# Nanobody substitutions against a HigA family antitoxin

The target was a HigA family addiction module antitoxin from Mailhella, possibly a single domain of it.

Target sequence: MIIPQHPGFELGERIQQKGMTMSDFARAIHVSPSRISELVAGKRSLSIDSAYKISQAFNTPMNYWMMKQMEYDIFYKELAESA

Starting nanobody, numbered sequentially along the chain: QVQLQESGGGLVQPGGSLRLSCAASGLTSRILLMGWFRQAPGKEREFVAMIATRLGSTDYADSVKGRFTISRDNGKNTVYLQMDSLKPEDTAVYYCAALTRPPGFPRDPRYWDSWGQGTQVTVSS

Backbone model:
């Protein structure tokens, strides 16, 4: 059983693999640098708008990032409710 | 908010076994994950194992898979680390940790908000 990471972690890795800073990436996809920084740090949930733009940047299916966000949210919601 | 107390460290020969315990007290109902990290001399603190306390899901560092087992005692908010087939490379101070909010990266020690004082494990012939 895998304990999930926030999808921002994969986002950060993919930005680094492209050789870009977070600021350069944010500018390229028309999202604020602070939002990208917060996403990569796992401090902000992906919105549909951000997930769409990120999917286009990495040529991934439109639902790829939203599904990862949902898996993360469900796991920790279930964990908190079982307390 | 949460206090953690480790026990069970010591000196053991290669191939031996130890069982670490970590007792949690305080606001324990808010704990989402408990885990073990370790720090060898001259190295940074590294992830060893963790457990999602209510769901039982576990995760292990690759270096300990198949040798270490994390478990919990539901009635006492106590987590255990059974360490088998110990190697000299396992020598470190082992720290128990807990967190109460969803982490971005659960293997990263910076997301963990409660720590024990550590217990020494030494594997030497």
């Amino acid at each position: 059983m895998i304990i999930p990471q926030h999808p921002g972690f994969e986002l950060g890795e993919r930005i680094q693999q492209k050789g870009m800073t977070m600021s350069d990436f944010a500018r390229a996809i028309h999202v604020s640098p602070s939002r990208i920084s917060e996403l990569v740090a796992g401090k902000r949930s992906l919105s549909i708008d951000s997930a769409y733009k990120i999917s286009q940047a990495f040529n991934t299916p439109m639902n790829y990032w939203m599904m990862k966000q949902m898996e993360y949210d469900i796991f920790y919601k279930e964990l908190a409710e079982s307390a | 908010q949460v206090q953690l107390q480790e026990s069970g460290g010591g000196l053991v020969q290669p191939g031996g076994s130890l069982r670490l315990s970590c007792a949690a007290s305080g606001l324990t109902s808010r704990i989402l994950l408990m885990g073990w990290f370790r720090q060898a001399p001259g190295k940074e603190r590294e992830f060893v194992a963790m457990i999602a306390t209510r769901l039982g899901s576990t995760d292990y560092a690759d270096s300990v898979k198949g040798r270490f087992t994390i478990s919990r005692d539901n009635g006492k908010n106590t987590v255990y680390l059974q360490m088998d087939s110990l190697k000299p490379e396992d020598t470190a101070v082992y720290y128990c940790a807990a967190l109460t909010r969803p982490p971005g990266f659960p293997r990263d020690p910076r997301y963990w908000d409660s720590w024990g004082q550590g217990t020494q494990v030494t594997v030497s012939s």

All structures and outcomes here came from comparing computer predictions, and none was measured.

Step 1. Valine in place of Leu33, in the nanobody's CDR1, gave a predicted loss against the starting design, the initial baseline. Leucine had rested against target Ile3, whereas valine only grazed target Tyr76 and Leu79. Both side chains are hydrophobic, so the likely problem was valine's shorter reach. Leu33 stayed.

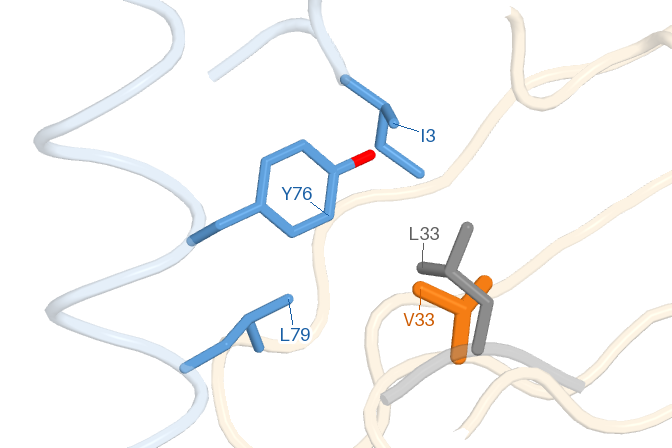
Valine in place of Leu33 near target Ile3, Tyr76 and Leu79, with the old side chain gray, the new one orange and target residues blue. In every panel, a dashed line is a polar contact in that particular model; the text counts only contacts that most of the models share.

Step 2. With tyrosine in place of Ala52 and methionine in place of Leu55, both in CDR2, computed binding went down sharply. Ala52 had met target Leu79, and Leu55 had lain against target Phe75, Glu78 and Leu79. The variant could not be placed reliably and was dropped. A ring may not fit where alanine sat, but either substitution could have been responsible.

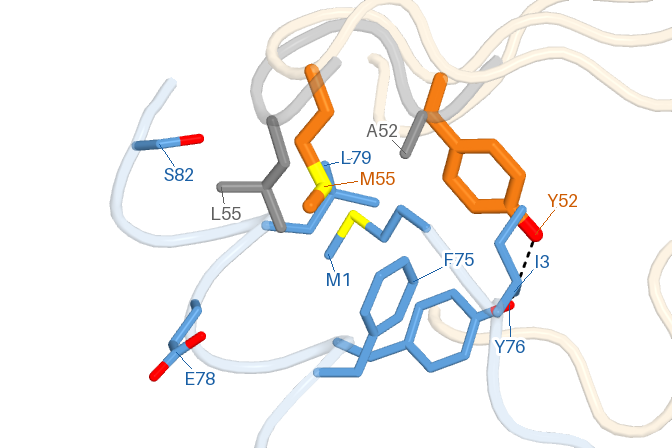
Tyrosine in place of Ala52 and methionine in place of Leu55, near target Phe75, Glu78 and Leu79.

Step 3. Threonine in place of Ser57, in CDR2, left predicted binding about level. Serine had touched target Met1, Ile3 and Phe75. Threonine, with its extra methyl group, kept Met1 and Ile3 but traded Phe75 for Ile2, apparently an even exchange. The baseline kept serine.

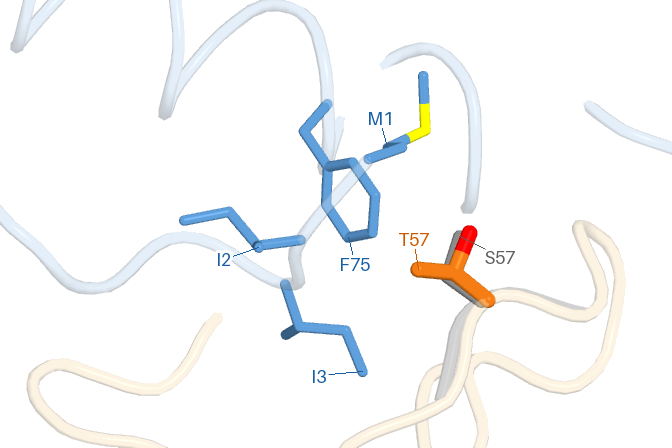
Threonine in place of Ser57, near target Met1, Ile2, Ile3 and Phe75.

Step 4. Phenylalanine in place of Tyr111, in CDR3, made little difference to computed binding. Without the hydroxyl, the hydrogen bond to the backbone of target Ala41 vanished, and the ring only brushed Ala41 and Gly42. Meanwhile, nanobody Ser57 formed a hydrogen bond to the target's Met1 backbone, and nanobody Phe105 reached target His6 and Gly42, perhaps compensating. Tyr111 was retained.

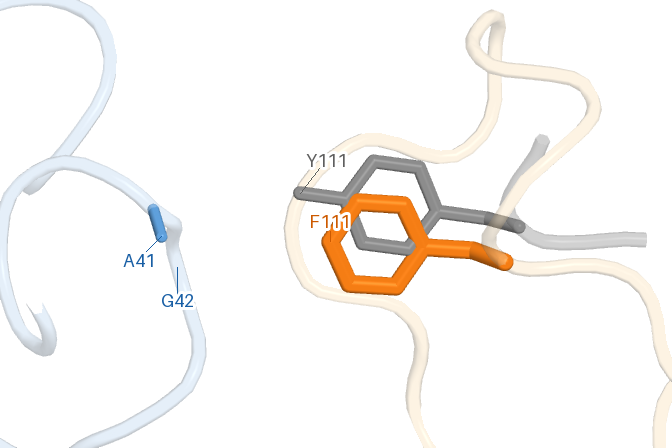
Phenylalanine in place of Tyr111, near target Ala41 and Gly42.

Step 5. Valine in place of Leu32, in CDR1, produced a poorer predicted binder. Leucine had covered target Leu79 and Ala80, while valine reached only Leu79. The shorter side chain probably buried less of this hydrophobic helix surface, and the baseline was unchanged.

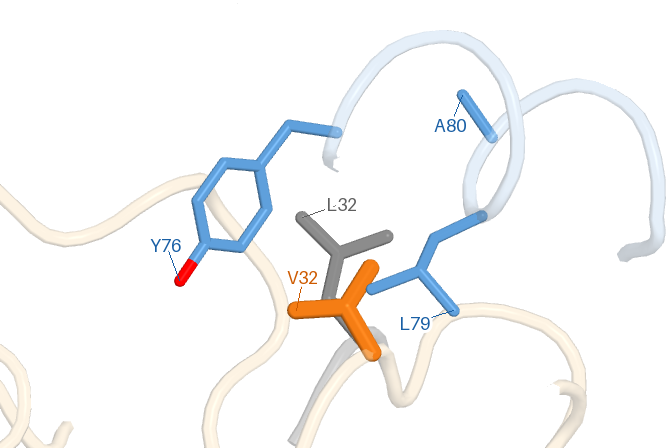
Valine in place of Leu32, near target Tyr76, Leu79 and Ala80.

Step 6. Tyrosine in place of Arg54 in CDR2, together with leucine in place of Pro106 in CDR3, brought a large predicted loss. Arg54 had lain along Ser82 and Ala83 at the target's C-terminal end, and Pro106 against target Gln5. No trustworthy complex emerged to show whether the ring, the lost charge or a looser CDR3 mattered. Neither substitution was kept.

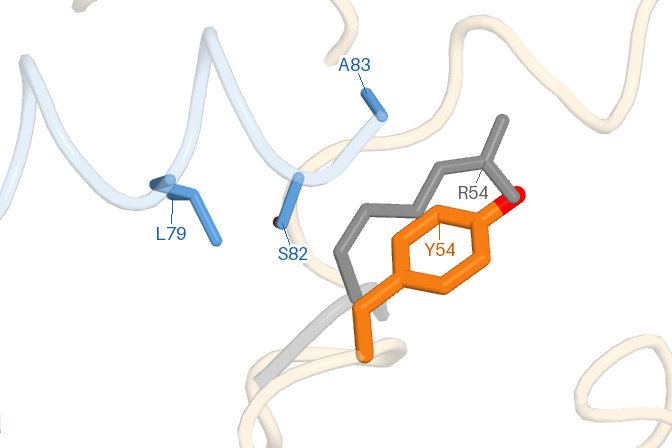
Tyrosine in place of Arg54, near target Leu79, Ser82 and Ala83.

Step 7. Leucine in place of Pro103, in CDR3, was predicted to diminish binding greatly. Proline had sat against target Tyr76 while its backbone hydrogen-bonded to target Tyr72. The variant's position on the target was uncertain. Proline restricts backbone rotation, so it may have held the loop in shape for both contacts. It stayed.

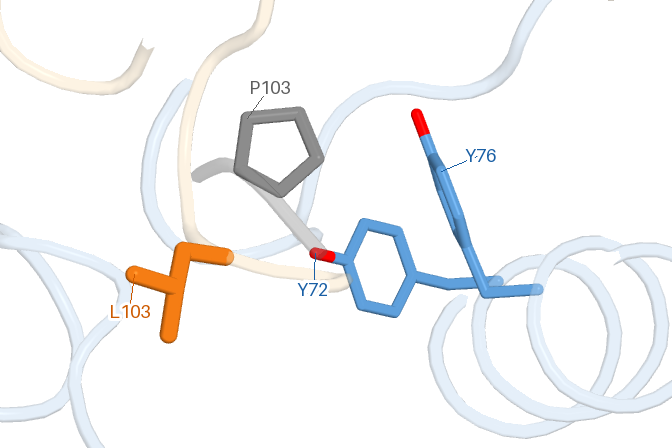
Leucine in place of Pro103, near target Tyr72 and Tyr76.

Step 8. Threonine in place of Pro102, in CDR3, gave a predicted gain. Threonine touched target Tyr72 and Tyr76 just as proline had, but farther along the loop nanobody Phe105 picked up target His6 and Gly42. A freer backbone may have let the loop settle better, although those same contacts appeared in steps 1 or 4 without a gain and cannot be the whole explanation. This variant became the baseline.

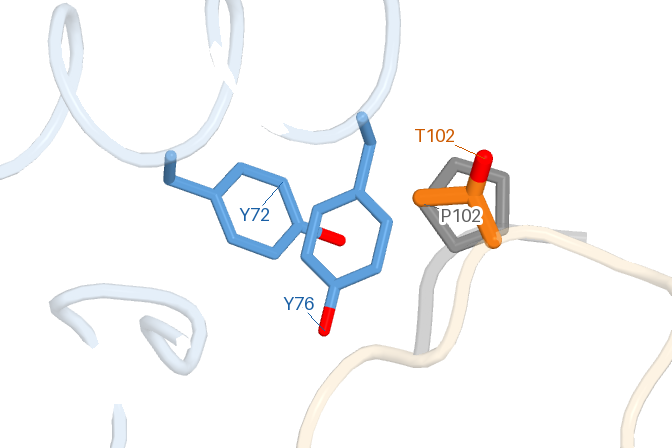
Threonine in place of Pro102, near target Tyr72 and Tyr76.

Step 9. Tryptophan in place of Thr102 and leucine in place of Pro106 made a much poorer predicted binder. Thr102 had adjoined target Tyr72 and Tyr76, and Pro106 target Gln5, but the variant had no dependable binding arrangement. Tryptophan may have crowded the tyrosines, though leucine at 106 had also featured in the loss at step 6. Both were discarded.

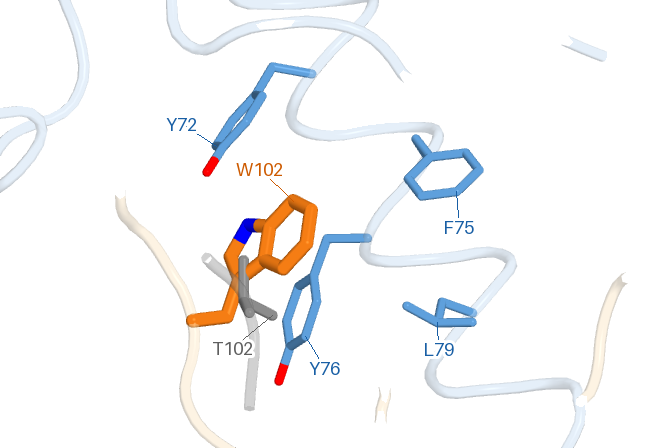
Tryptophan in place of Thr102, near target Tyr72, Phe75, Tyr76 and Leu79.

Step 10. With leucine in place of Ile51, in CDR2, computed binding held roughly steady. Each isomer made only glancing contact with target Ile3, so reshaping this side chain probably changed little at the interface. The baseline kept isoleucine.

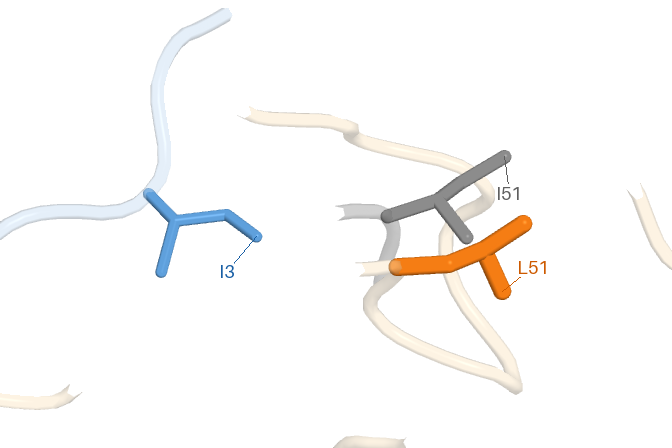
Leucine in place of Ile51, near target Ile3.

Step 11. Methionine in place of Ala52 and tyrosine in place of Ser57 sent computed binding far down. In the baseline, Ala52 met target Leu79, and Ser57 met target Ile3 and Phe75. Both replacements added bulk where small residues had sat close to the target. Crowding was plausible, but the predicted complex was too uncertain to confirm it. The pair was dropped.

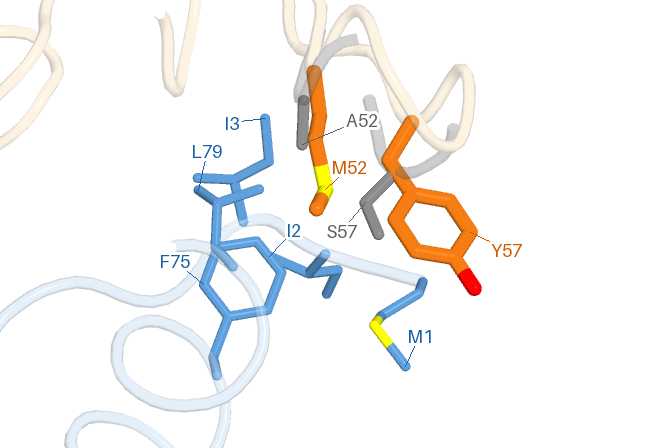
Methionine in place of Ala52 and tyrosine in place of Ser57, near target Ile3, Phe75 and Leu79.

Step 12. Tyrosine in place of Met50 and methionine in place of Ala52, both in CDR2, led to a large predicted loss. Met50 had touched target Ile3 and Ala52 target Leu79, and the variant found no convincing placement. Every enlargement of Ala52 had fared this way, suggesting tight space, but each came with another substitution. The baseline stood.

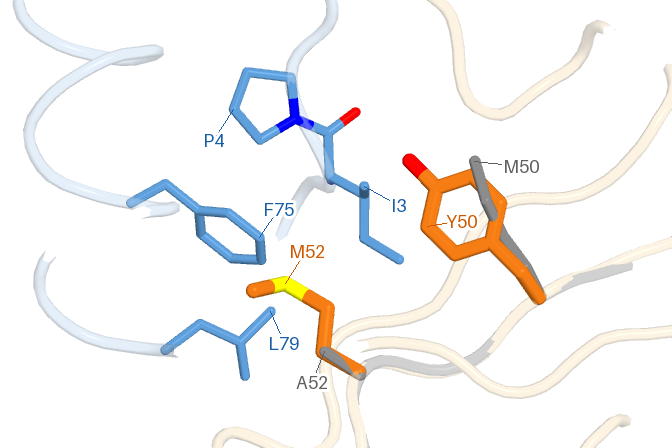
Tyrosine in place of Met50 and methionine in place of Ala52, laid onto the baseline's pose near target Ile3, Pro4, Phe75 and Leu79.

Step 13. Lysine in place of Arg54 and asparagine in place of Ser57 were together predicted to boost binding. In this baseline, arginine had hydrogen-bonded to target Ser82 and the Leu79 backbone and touched Ala83. Lysine kept the positive charge but engaged only Ser82, hydrogen-bonding to its backbone. Asparagine retained serine's contacts with target Ile3 and Phe75, while nanobody Leu55 lost Phe75. These contacts did not explain the gain, and neither substitution could be credited alone. Both entered the baseline.

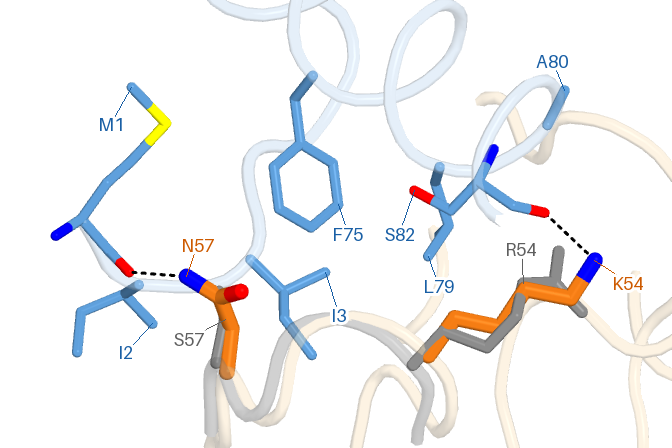
Lysine in place of Arg54 and asparagine in place of Ser57, near target Ile3, Phe75, Leu79 and Ser82.

Step 14. Computed binding went down steeply with tyrosine in place of Leu32 and leucine in place of Phe105. Tyrosine preserved the contacts with target Leu79 and Ala80. Phe105, however, had spanned target His6, Gly8, Phe9, Ala41 and Gly42, of which leucine kept only Phe9, and nanobody Thr102 lost target Tyr72. The missing ring was the likelier cause, though it was not tested alone. Neither substitution was adopted.

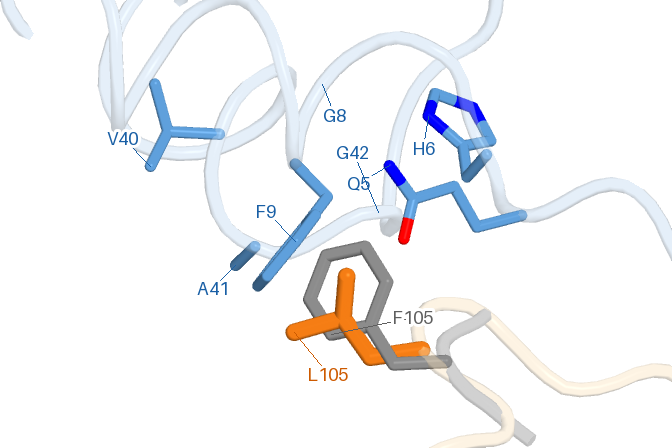
Leucine in place of Phe105, near target His6, Gly8, Phe9, Ala41 and Gly42.

Step 15. Aspartate in place of Leu55 and proline in place of Thr102 gave a predicted loss. Leucine had touched target Glu78 and Leu79, while aspartate kept only Leu79, possibly repelled by the glutamate's like charge. Nanobody Asn57 also lost target Ile3 and Phe75. Proline still met target Tyr72 and Tyr76, but it reversed the favorable substitution of step 8, so both changes may have contributed. The baseline remained.

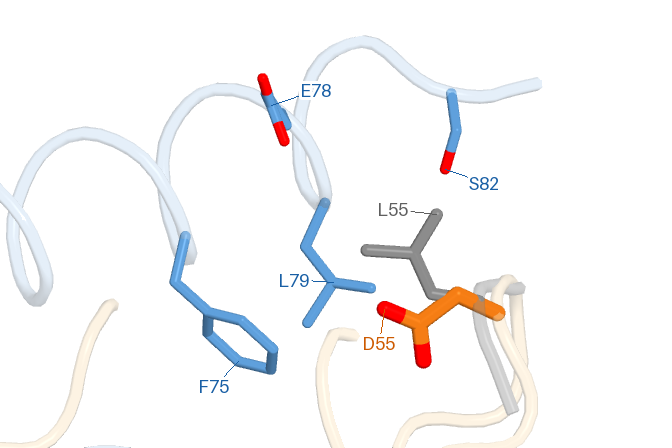
Aspartate in place of Leu55, near target Phe75, Glu78, Leu79 and Ser82.

Step 16. Serine in place of both Phe105 and Pro106 was predicted to diminish binding severely. The ring's broad contact shrank to a light touch on target Gln5 and Phe9, and residue 106 left Gln5 to skim target Ile3 and Tyr76. Nanobody Leu33 lost target Ile3, and Thr102 lost target Tyr72. Small polar residues probably supplied neither the surface nor the stiffness the loop needed. As in steps 14 and 15, nanobody Tyr111 regained its hydrogen bond to the target's Ala41 backbone without rescuing the variant, which was set aside.

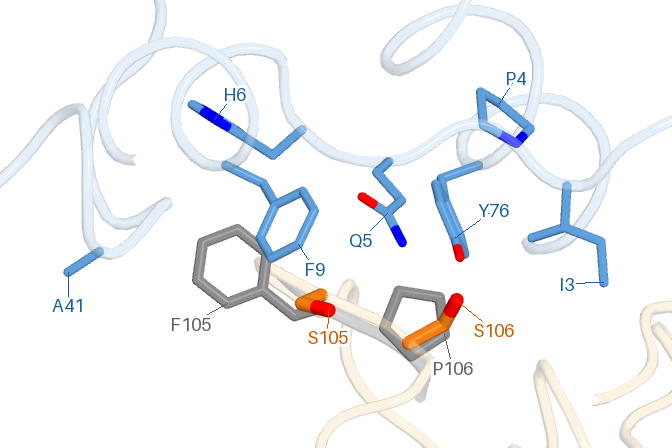
Serine in place of Phe105 and Pro106, near target Ile3, Gln5, Phe9 and Tyr76.

Step 17. Serine in place of Phe105 and threonine in place of Pro106 yielded a far poorer predicted binder. The substitutions removed the ring that lay across target His6, Phe9 and Ala41 and the proline beside target Gln5, and no reliable complex was obtained. Threonine's extra methyl group apparently could not make up for them. The baseline was kept.

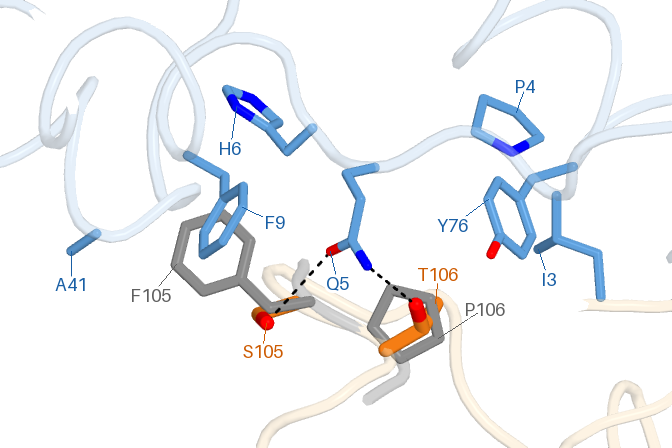
Serine in place of Phe105 and threonine in place of Pro106, near target Gln5, His6, Phe9 and Ala41.

The best design overall came from step 13, with lysine in place of Arg54, asparagine in place of Ser57 and threonine in place of Pro102. It was a better predicted binder than the starting nanobody, with moderate confidence in its modelled interface.

Final nanobody: QVQLQESGGGLVQPGGSLRLSCAASGLTSRILLMGWFRQAPGKEREFVAMIATKLGNTDYADSVKGRFTISRDNGKNTVYLQMDSLKPEDTAVYYCAALTRTPGFPRDPRYWDSWGQGTQVTVSS

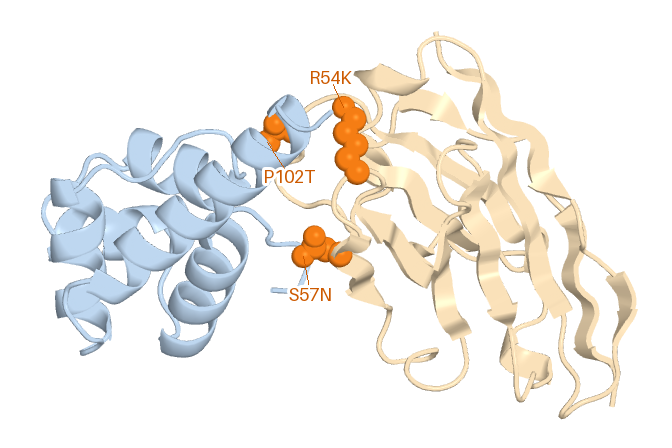
The whole final complex, with the target pale blue, the nanobody pale orange and the side chains that differ from the start as orange spheres.

For this target, the predictions favored hydrophobic cover for Ile3 and the helix bearing Leu79. Nanobody Leu33 and Met50 supplied it at Ile3, and Leu32, Ala52 and Leu55 around Leu79. Leucine was preferred to the shorter valine at 32 and 33. Lysine at 54, reaching the target's Ser82 backbone, and a compact polar asparagine at 57 were favored as a pair.

In CDR3, the predictions favored threonine at 102 and proline at 103 against target Tyr72 and Tyr76. Nanobody Gly104 made a backbone hydrogen bond to target His6, the aromatic Phe105 spread from His6 and Phe9 to Ala41 and Gly42, and Pro106 sat against target Gln5. Conservative substitutions at nanobody positions 51 and 111 mattered little.

The clearest changes to avoid were shortening Leu32 or Leu33 and replacing Pro103. On the weaker evidence of paired substitutions, the predictions also disfavored added bulk at 52, large rings at 50, 54, 57 or 102, an acid at 55, and the removal of Phe105 or Pro106.